# Side-chain changes in a minibinder against a TNase-like protein

Let us begin with the surface that the binder covered. It belonged to a TNase-like domain-containing protein from Paracoccaceae, and it ran across strands, loops and helices, mixing arginines and acidic residues with aromatic rings. Our starting point was a helical minibinder of 94 residues.

Target sequence: MLQTQQARDRVGGVAHVIDGDTLDINGTRIRMFGIDAPEGRQTCRRDRSDWACGEASTDALVKVVDRREVRCEQRDTDRYGRVVAECWNGNRNLNAWMVAEGWAVAYRQYGGAIYDAEEQAAKDARRGVWSSRFDMPWDWRKRASGS

Starting binder: SGLVARYRRLVNRYFEVNDRLRELEDQGYRRYAGYSIPAMQAAIERTPEYAEIVALAAELYALDRQVHRTENRLKRAYRGDPREFKRIVREIYI

Here is the predicted structure of the unmutated complex.
């Protein structure tokens, strides 16, 4: 047994939301392709106060999933076996929706250019994180990891 | 309680491992910007930090299973007070 065939092209079921860009469907962890959400403990800044934008992003995904069936189409398998996918609730592309509503940014480092229009719309409308000042999630992670 | 303390510890470790893994991925993707996705991934496999990436991914998978298992136990322990369960989980994740 020297090759494992990549036979998985779809994963579907009731999703458990882990954070703003990660789902679990029937024990399969799904990273949502092309987007990067504020980390679960990340805060964003408004005028003189902070707000829990990571929690808000997670809550937004919980609400849009709405306990309905989610269908994910695998776009990649990362080197350590995690599924990276675009996911739908009915006809709604959840990856695109999260970016359009300002709950994730386009992750251009890895395929996120397909969401450029959604991100620009969110910026123009100052939705979600774009209503405030915030670190990009990758910059937040760099600081959190002690770099 | 001991169950809450264990759950908090597992969740905290999960985020530590996840943040470090994502940081290493960010570094690799920036380093090899402009490569095709397969070429970028192949290049990352040749870096010194690849062994750490693999180890963190494996640890993260194991932690995810432990977090879910412990969360289910906590949910059952608070079956008579689901509002308190939700409050505990939210406090730990913030």
């Amino acid at each position: 047994m020297l090759q494992t065939q990549q036979a998985r092209d779809r994963v579907g079921g009731v999703a458990h939301v882990i954070d703003g860009d990660t789902l679990d469907i029937n024990g399969t962890r799904i990273r949502m392709f092309g987007i990067d959400a504020p980390e679960g403990r990340q805060t964003c800044r408004r005028d003189r106060s902070d707000w829990a934008c990571g929690e808000a992003s997670t809550d937004a995904l919980v609400k849009v999933v709405d306990r309905r069936e989610v269908r994910c189409e695998q776009r990649d398998t990362d080197r350590y076996g995690r599924v990276v996918a675009e996911c739908w609730n009915g006809n709604r592309n959840l990856n695109a929706w999260m970016v359009a509503e300002g709950w994730a940014v386009a992750y251009r480092q890895y395929g996120g250019a397909i969401y450029d229009a959604e991100e620009q719309a969110a910026k123009d409308a100052r939705r979600g994180v774009w209503s405030s000042r915030f670190d990009m999630p990758w910059d937040w992670r760099k600081r959190a990891s002690g770099s | 309680s001991g169950l809450v303390a264990r759950y908090r510890r597992l969740v905290n470790r999960y985020f530590e491992v996840n943040d470090r893994l994502r940081e290493l991925e960010d570094q690799g993707y920036r380093r090899y910007a402009g490569y095709s996705i397969p070429a970028m991934q192949a290049a990352i496999e040749r870096t010194p930090e690849y062994a750490e990436i693999v180890a963190l991914a494996a640890e993260l998978y194991a932690l995810d299973r432990q977090v879910h298992r412990t969360e289910n136990r906590l949910k059952r322990a608070y079956r008579g007070d689901p509002r308190e369960f939700k409050r505990i989980v939210r406090e730990i994740y913030i």

Every structure and binding outcome here was predicted by computation, and none came from an assay. In each round, a script changed the incumbent, meaning the best design so far, and the variant was compared with it.

## Round 1: p.Asn12Tyr

The change p.Asn12Tyr, in the binder's first helix, came out behind in the prediction. A small amide became a large ring, but neither design could be placed reliably on the target, so contacts offered no explanation.

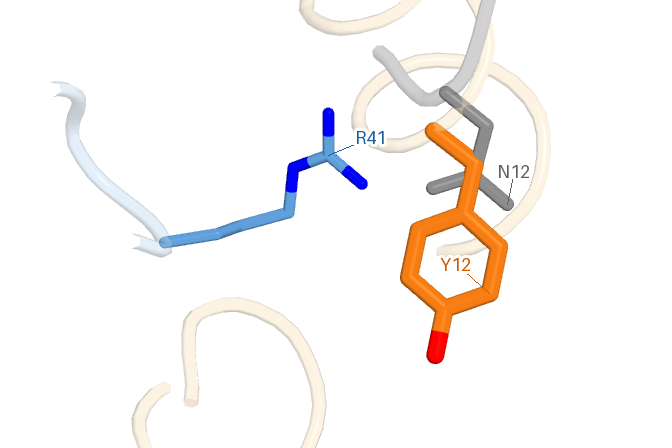
The change p.Asn12Tyr near target Arg41, with the old side chain in gray, the new one in orange and target residues in blue. In every panel, a dashed line is a polar contact in that particular model; the description keeps to bonds found in a majority of the models.

## Round 2: p.Glu23Arg

Further along that helix, p.Glu23Arg left computed binding about level. Unlike the start, this variant had a definite pose, with the arginine resting against target Arg141 and Ser145. That brought no advantage, and the start remained the incumbent.

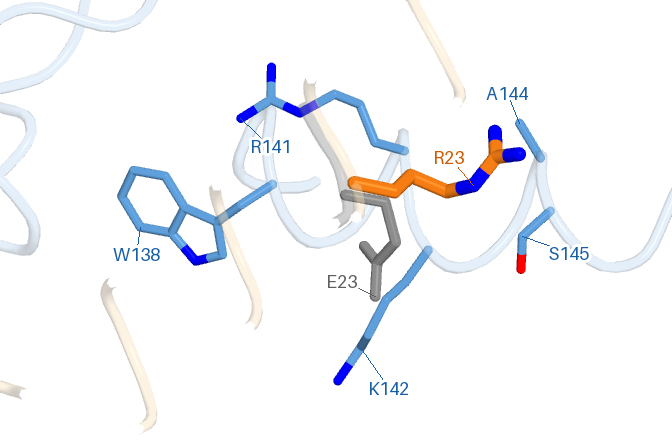
The change p.Glu23Arg with target Trp138, Arg141, Lys142, Ala144 and Ser145.

## Round 3: p.Asp19Val

Predicted affinity hardly moved with p.Asp19Val, and the change was set aside. Replacing this first-helix acid with a small hydrophobic group left the binder's placement as uncertain as before.

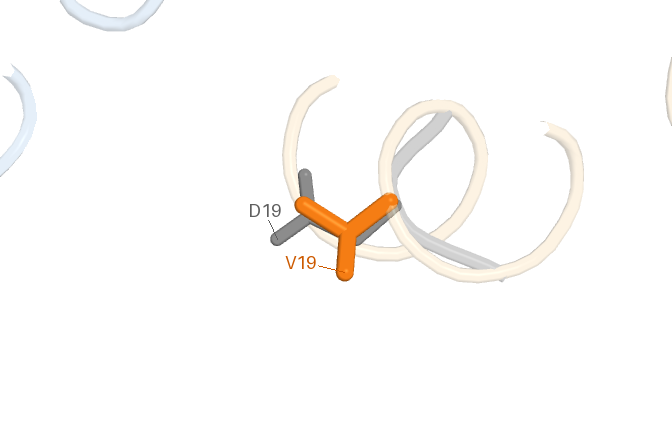
The change p.Asp19Val, with the old binder laid onto the new pose and no target residue near enough to draw.

## Round 4: p.Arg20Tyr and p.Arg22Trp

Together, p.Arg20Tyr and p.Arg22Trp were predicted to impair binding. The first helix traded two positive charges for aromatic rings. There was no trustworthy pose to interpret, and neither change could be blamed individually.

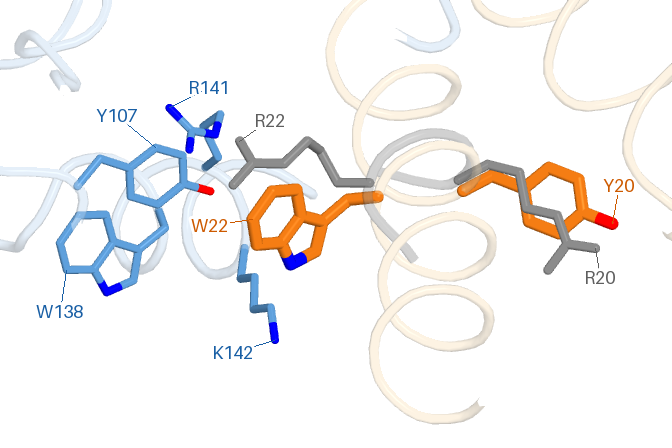
The changes p.Arg20Tyr and p.Arg22Trp with target Tyr107, Trp138, Arg141 and Lys142, the old binder laid onto the new pose.

## Round 5: p.Glu23Asp

With p.Glu23Asp, computed binding went up, and this variant became the incumbent. The binder now had a defined pose, in which its Asp23 lay against target Arg141 and Lys142 and hydrogen-bonded to target Ser145.

Notice that the charge stayed the same while the side chain lost one methylene group. The shorter, less flexible acid may have fitted more neatly against this positively charged target helix.

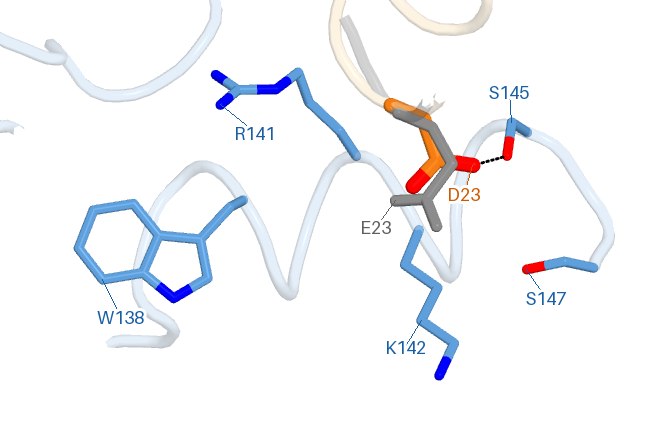
The change p.Glu23Asp with target Trp138, Arg141, Lys142, Ser145 and Ser147.

## Round 6: p.Leu21Lys and p.Glu71Pro

The pair p.Leu21Lys and p.Glu71Pro roughly tied with the incumbent in the prediction and was not kept. Binder Leu21 had only grazed target Arg82, and the lysine found no lasting partner. Position 71, in the binder's third helix, had none before or after.

The pose shifted, and binder Tyr14 lost its contacts with target Arg29, while binder Glu25 lost its salt bridge to target Arg82. Why those losses cost so little was unclear.

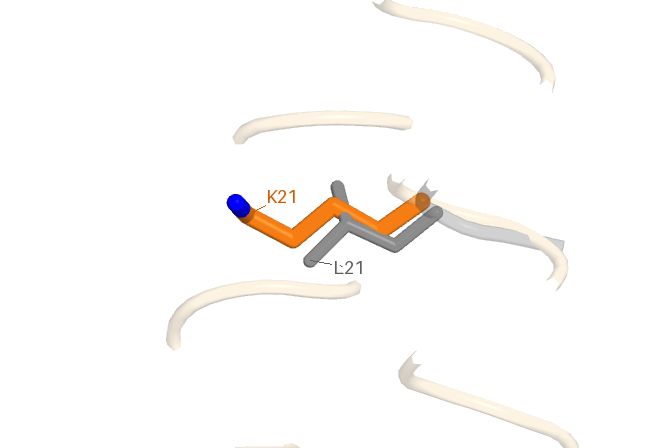
The change p.Leu21Lys, with the old binder laid onto the new pose and no target residue within drawing range.

## Round 7: p.Glu25Gln

Predicted affinity decreased sharply with p.Glu25Gln. From the binder's first helix, Glu25 had formed salt bridges with target Arg31 and Arg82, both on strands. The glutamine variant had no dependable pose. Because glutamine keeps nearly the same shape, the missing negative charge was the likely cause.

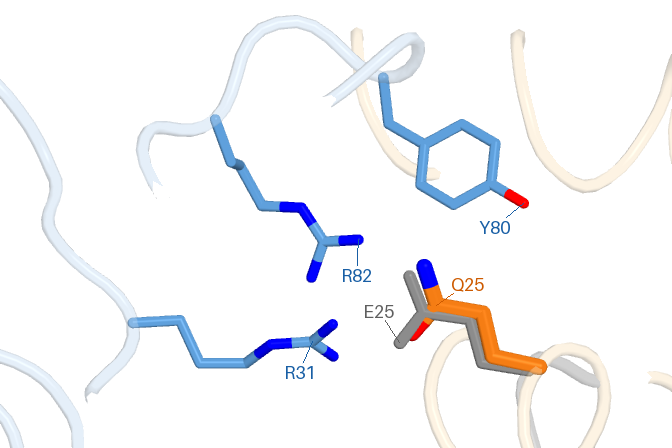
The change p.Glu25Gln with target Arg31, Tyr80 and Arg82, the variant laid onto the earlier pose.

## Round 8: p.Tyr61Gln

In the third helix, p.Tyr61Gln came out far behind in the prediction. Binder Tyr61 had merely brushed target Gly81 and Arg82, yet its replacement left the placement uncertain. Such light contact did not explain so large a loss, although the ring might also have supported the binder's own fold.

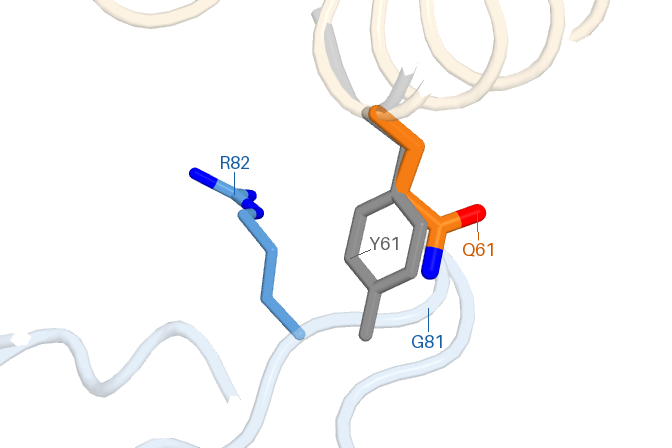
The change p.Tyr61Gln with target Gly81 and Arg82, the variant laid onto the earlier pose.

## Round 9: p.Ile37Arg

The variant with p.Ile37Arg, in the second helix, was predicted to bind more weakly. Binder Ile37 had leaned against Tyr110 in a target loop, and with arginine no clear pose emerged. A compact hydrocarbon probably suited that ring better than a long, charged side chain.

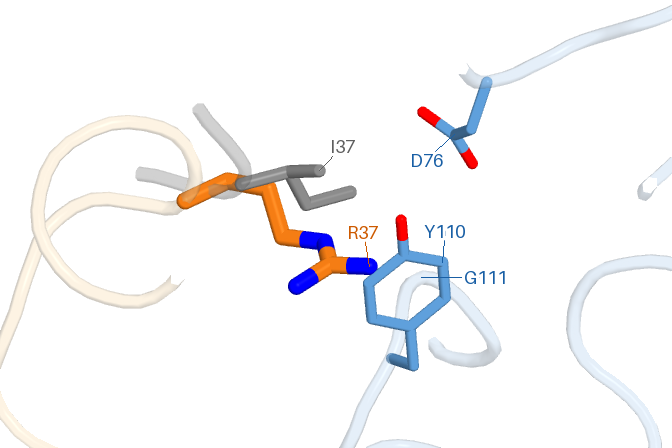
The change p.Ile37Arg with target Asp76, Tyr110 and Gly111, the variant laid onto the earlier pose.

## Round 10: p.Asp19Val and p.Tyr50Phe

Combining p.Asp19Val with p.Tyr50Phe greatly increased predicted affinity, and both were carried forward. Binder Asp19 had sat near another acid, target Glu39, whereas valine nestled against target Arg141, Ala144 and Ser145. In the third helix, binder Tyr50 had skimmed target Arg79 and Tyr80, and phenylalanine skimmed only Arg79.

Elsewhere, binder Asp23 gained packing against target Ser145, and binder Tyr61 gained a hydrogen bond to the backbone of target Tyr80. Binder Tyr14 stopped packing against target Arg29.

Relief of charge repulsion was a plausible contributor. Recall, though, that valine alone had made no difference in round 3. It may have needed Asp23, or Phe50 may have mattered, and this round could not tell us which.

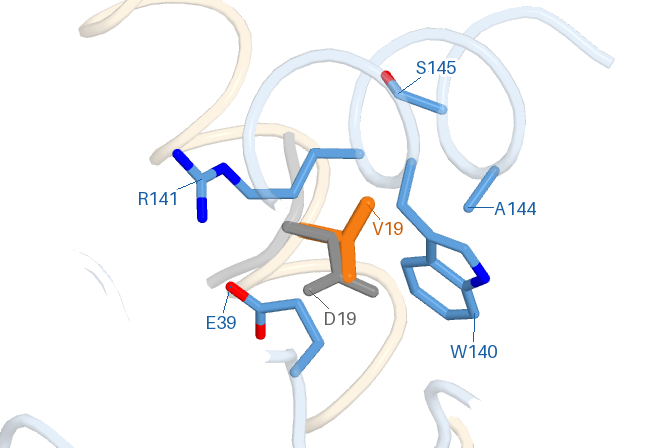
The change p.Asp19Val with target Glu39, Trp140, Arg141, Ala144 and Ser145.

## Round 11: p.His68Thr

Computed binding went down steeply with p.His68Thr, in the third helix. The histidine had made no consistent contact with the target. Threonine hydrogen-bonded to target Arg133, but in a different pose, so this bond was no simple addition to the existing interface. The contacts did not reveal why the binder moved.

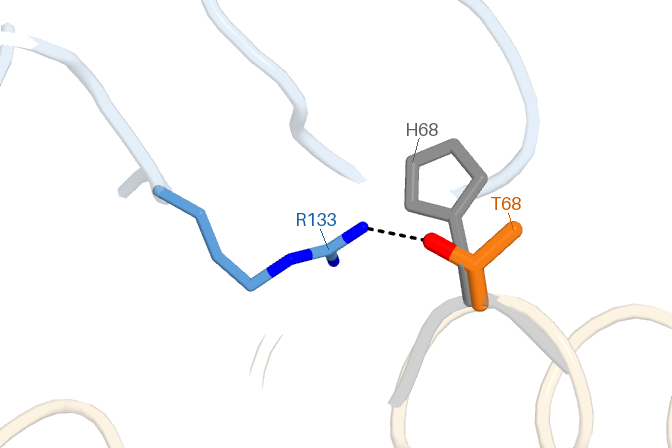
The change p.His68Thr with target Arg133, the old binder laid onto the new pose.

## Round 12: p.Asp26Thr

Back in the first helix, p.Asp26Thr was predicted to impair binding severely. Although close to the like charge of target Asp36, binder Asp26 had been well anchored on the target: a salt bridge to Arg141, a hydrogen bond to Tyr107 and packing against Trp138.

Threonine instead touched and hydrogen-bonded to target Arg108, in another pose. The carboxylate's partnerships had apparently outweighed the nearby repulsion.

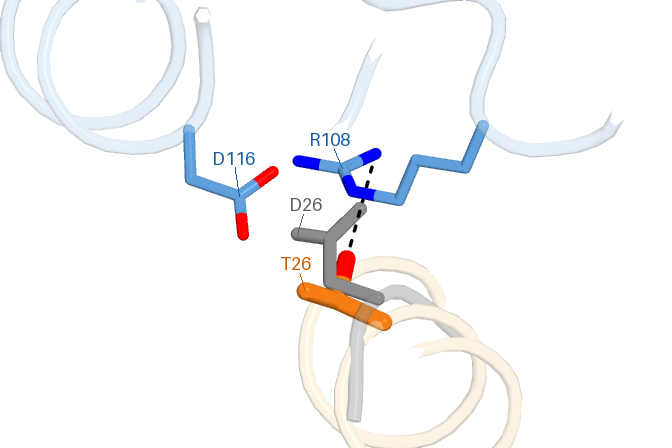
The change p.Asp26Thr with target Arg108 and Asp116, the old binder laid onto the new pose.

## Round 13: p.Tyr14Arg

The first-helix change p.Tyr14Arg came out far ahead in the prediction and gave us a new incumbent. Binder Tyr14 had hydrogen-bonded to target Arg29, and arginine now put a like charge beside that residue, so the local chemistry did not explain the gain.

Look instead across the interface. Binder Phe15 now met target Glu39, binder Leu60 met target Arg29, and binder Tyr29 hydrogen-bonded to target Arg82. Meanwhile, binder Val19 let go of target Ala144 and Ser145, and binder Tyr61 lost its bond to the backbone of target Tyr80. The benefit may have come from this redistribution.

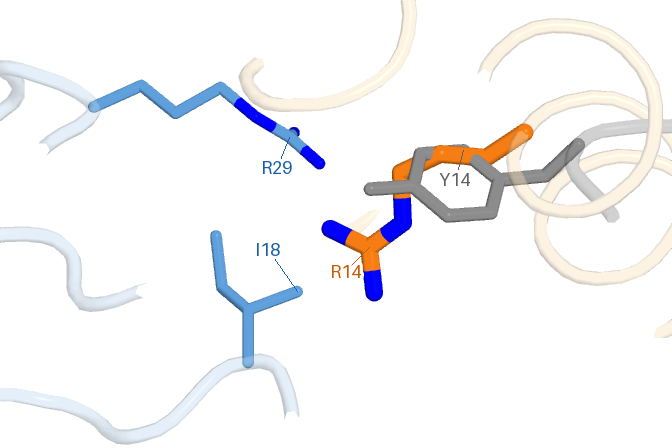
The change p.Tyr14Arg with target Ile18 and Arg29.

## Round 14: p.Asp23Glu and p.Arg65Leu

Predicted affinity decreased when p.Asp23Glu was paired with p.Arg65Leu. Binder Asp23 had rested against target Arg141 and Ser145, hydrogen-bonding to Ser145 and Ser147. Glutamate touched target Lys142 and Ser145 without those bonds. Binder position 65, in the third helix, made no stable contact either way.

Binder Tyr29 and Tyr61 also lost their hydrogen bonds to target Arg82, and Tyr61 its packing against target Arg29. The result agreed with a preference for the shorter acid, though a cost from Leu65 could not be excluded.

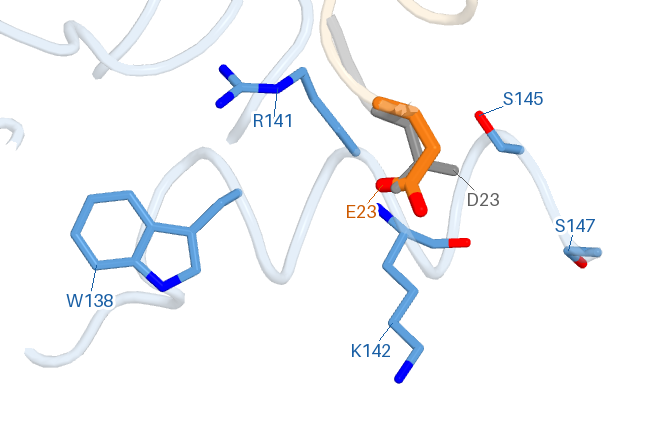
The change p.Asp23Glu with target Trp138, Arg141, Lys142, Ser145 and Ser147.

## Round 15: p.Tyr29Arg

With p.Tyr29Arg, in the first helix, the design was predicted to bind far more weakly. Binder Tyr29 had lain against target Tyr107, Gln109 and Tyr110 while hydrogen-bonding to target Arg82. The variant had no reliable placement. Arginine presumably sacrificed the ring's fit and brought positive charge toward an already positive partner.

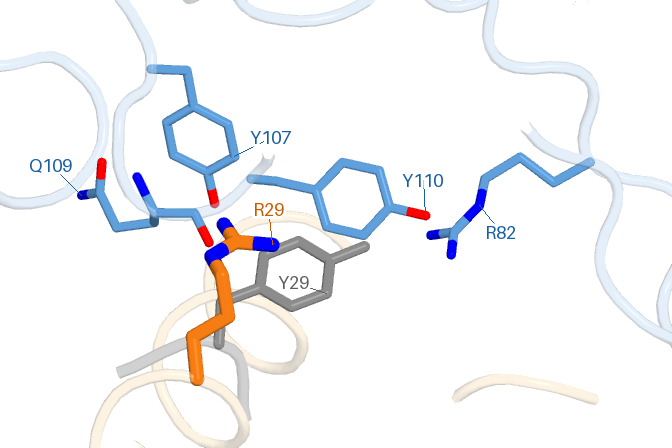
The change p.Tyr29Arg with target Arg82, Tyr107, Gln109 and Tyr110, the variant laid onto the earlier pose.

## Round 16: p.Asp23Leu and p.Asp64Tyr

The combination of p.Asp23Leu and p.Asp64Tyr sent computed binding far down. Binder Leu23 touched target Lys142 but could not reproduce aspartate's hydrogen bonds to the target serines. In the third helix, binder Asp64 had formed a salt bridge with target Arg29, which tyrosine replaced with packing against target Ile18 and Arg29.

Binder Arg14 no longer sat close to target Arg29, and binder Tyr29 and Tyr61 lost their hydrogen bonds to target Arg82. Packing seemed a poor substitute for the polar contacts, though either change could have driven the loss.

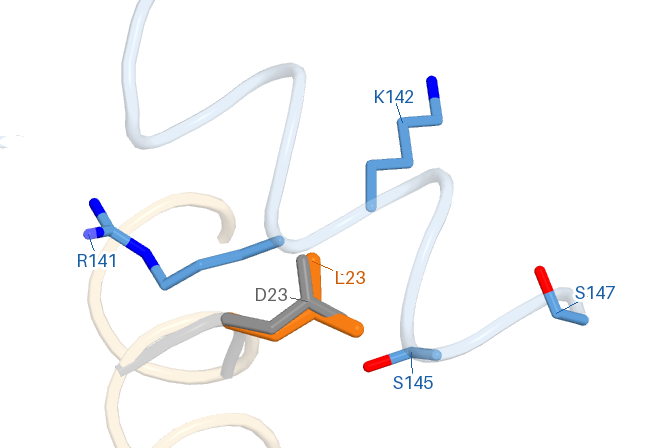
The change p.Asp23Leu with target Arg141, Lys142, Ser145 and Ser147.

## The resulting design and the target's preferences

The best design overall was the incumbent from round 13, carrying p.Tyr14Arg, p.Asp19Val, p.Glu23Asp and p.Tyr50Phe. It was predicted to bind far more tightly than the start, with a confidently modelled interface.

Final binder: SGLVARYRRLVNRRFEVNVRLRDLEDQGYRRYAGYSIPAMQAAIERTPEFAEIVALAAELYALDRQVHRTENRLKRAYRGDPREFKRIVREIYI

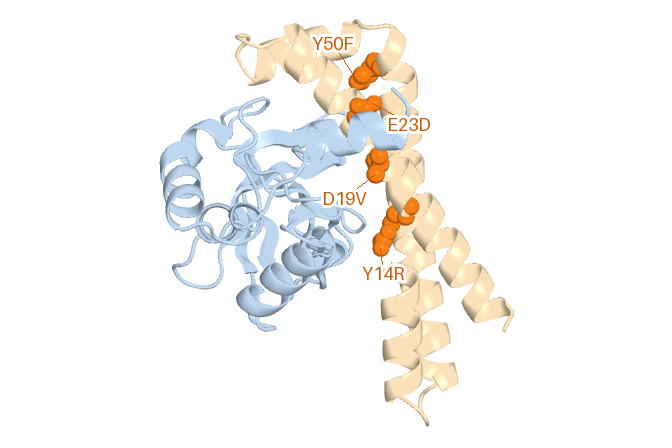
The whole final complex, with the target in pale blue, the binder in pale orange and the side chains that differ from the start as orange spheres.

So what did this target want? The predictions favored well-placed acids on the binder: Glu25 at target Arg82, Asp26 at target Arg141 and Tyr107, and a short Asp23 at target Ser145 and Ser147. Binder Asp64 paired with target Arg29, and binder Arg22 with target Asp21, Asp36 and Glu39, although neither was changed alone.

They also favored rings and hydrophobic groups, with binder Tyr29 and Ile37 against target Tyr110, and binder Tyr61 against target Arg29 and Arg82. Binder Val19 and Phe50 were favored as a pair. Arginine was preferred to tyrosine at binder position 14, and histidine to threonine at 68, for reasons their own contacts did not show.

The predictions argued against neutralizing binder Glu25 or Asp26, lengthening Asp23, removing the ring of Tyr61, or putting arginine at binder position 29 or 37, facing the target's tyrosine-rich loop.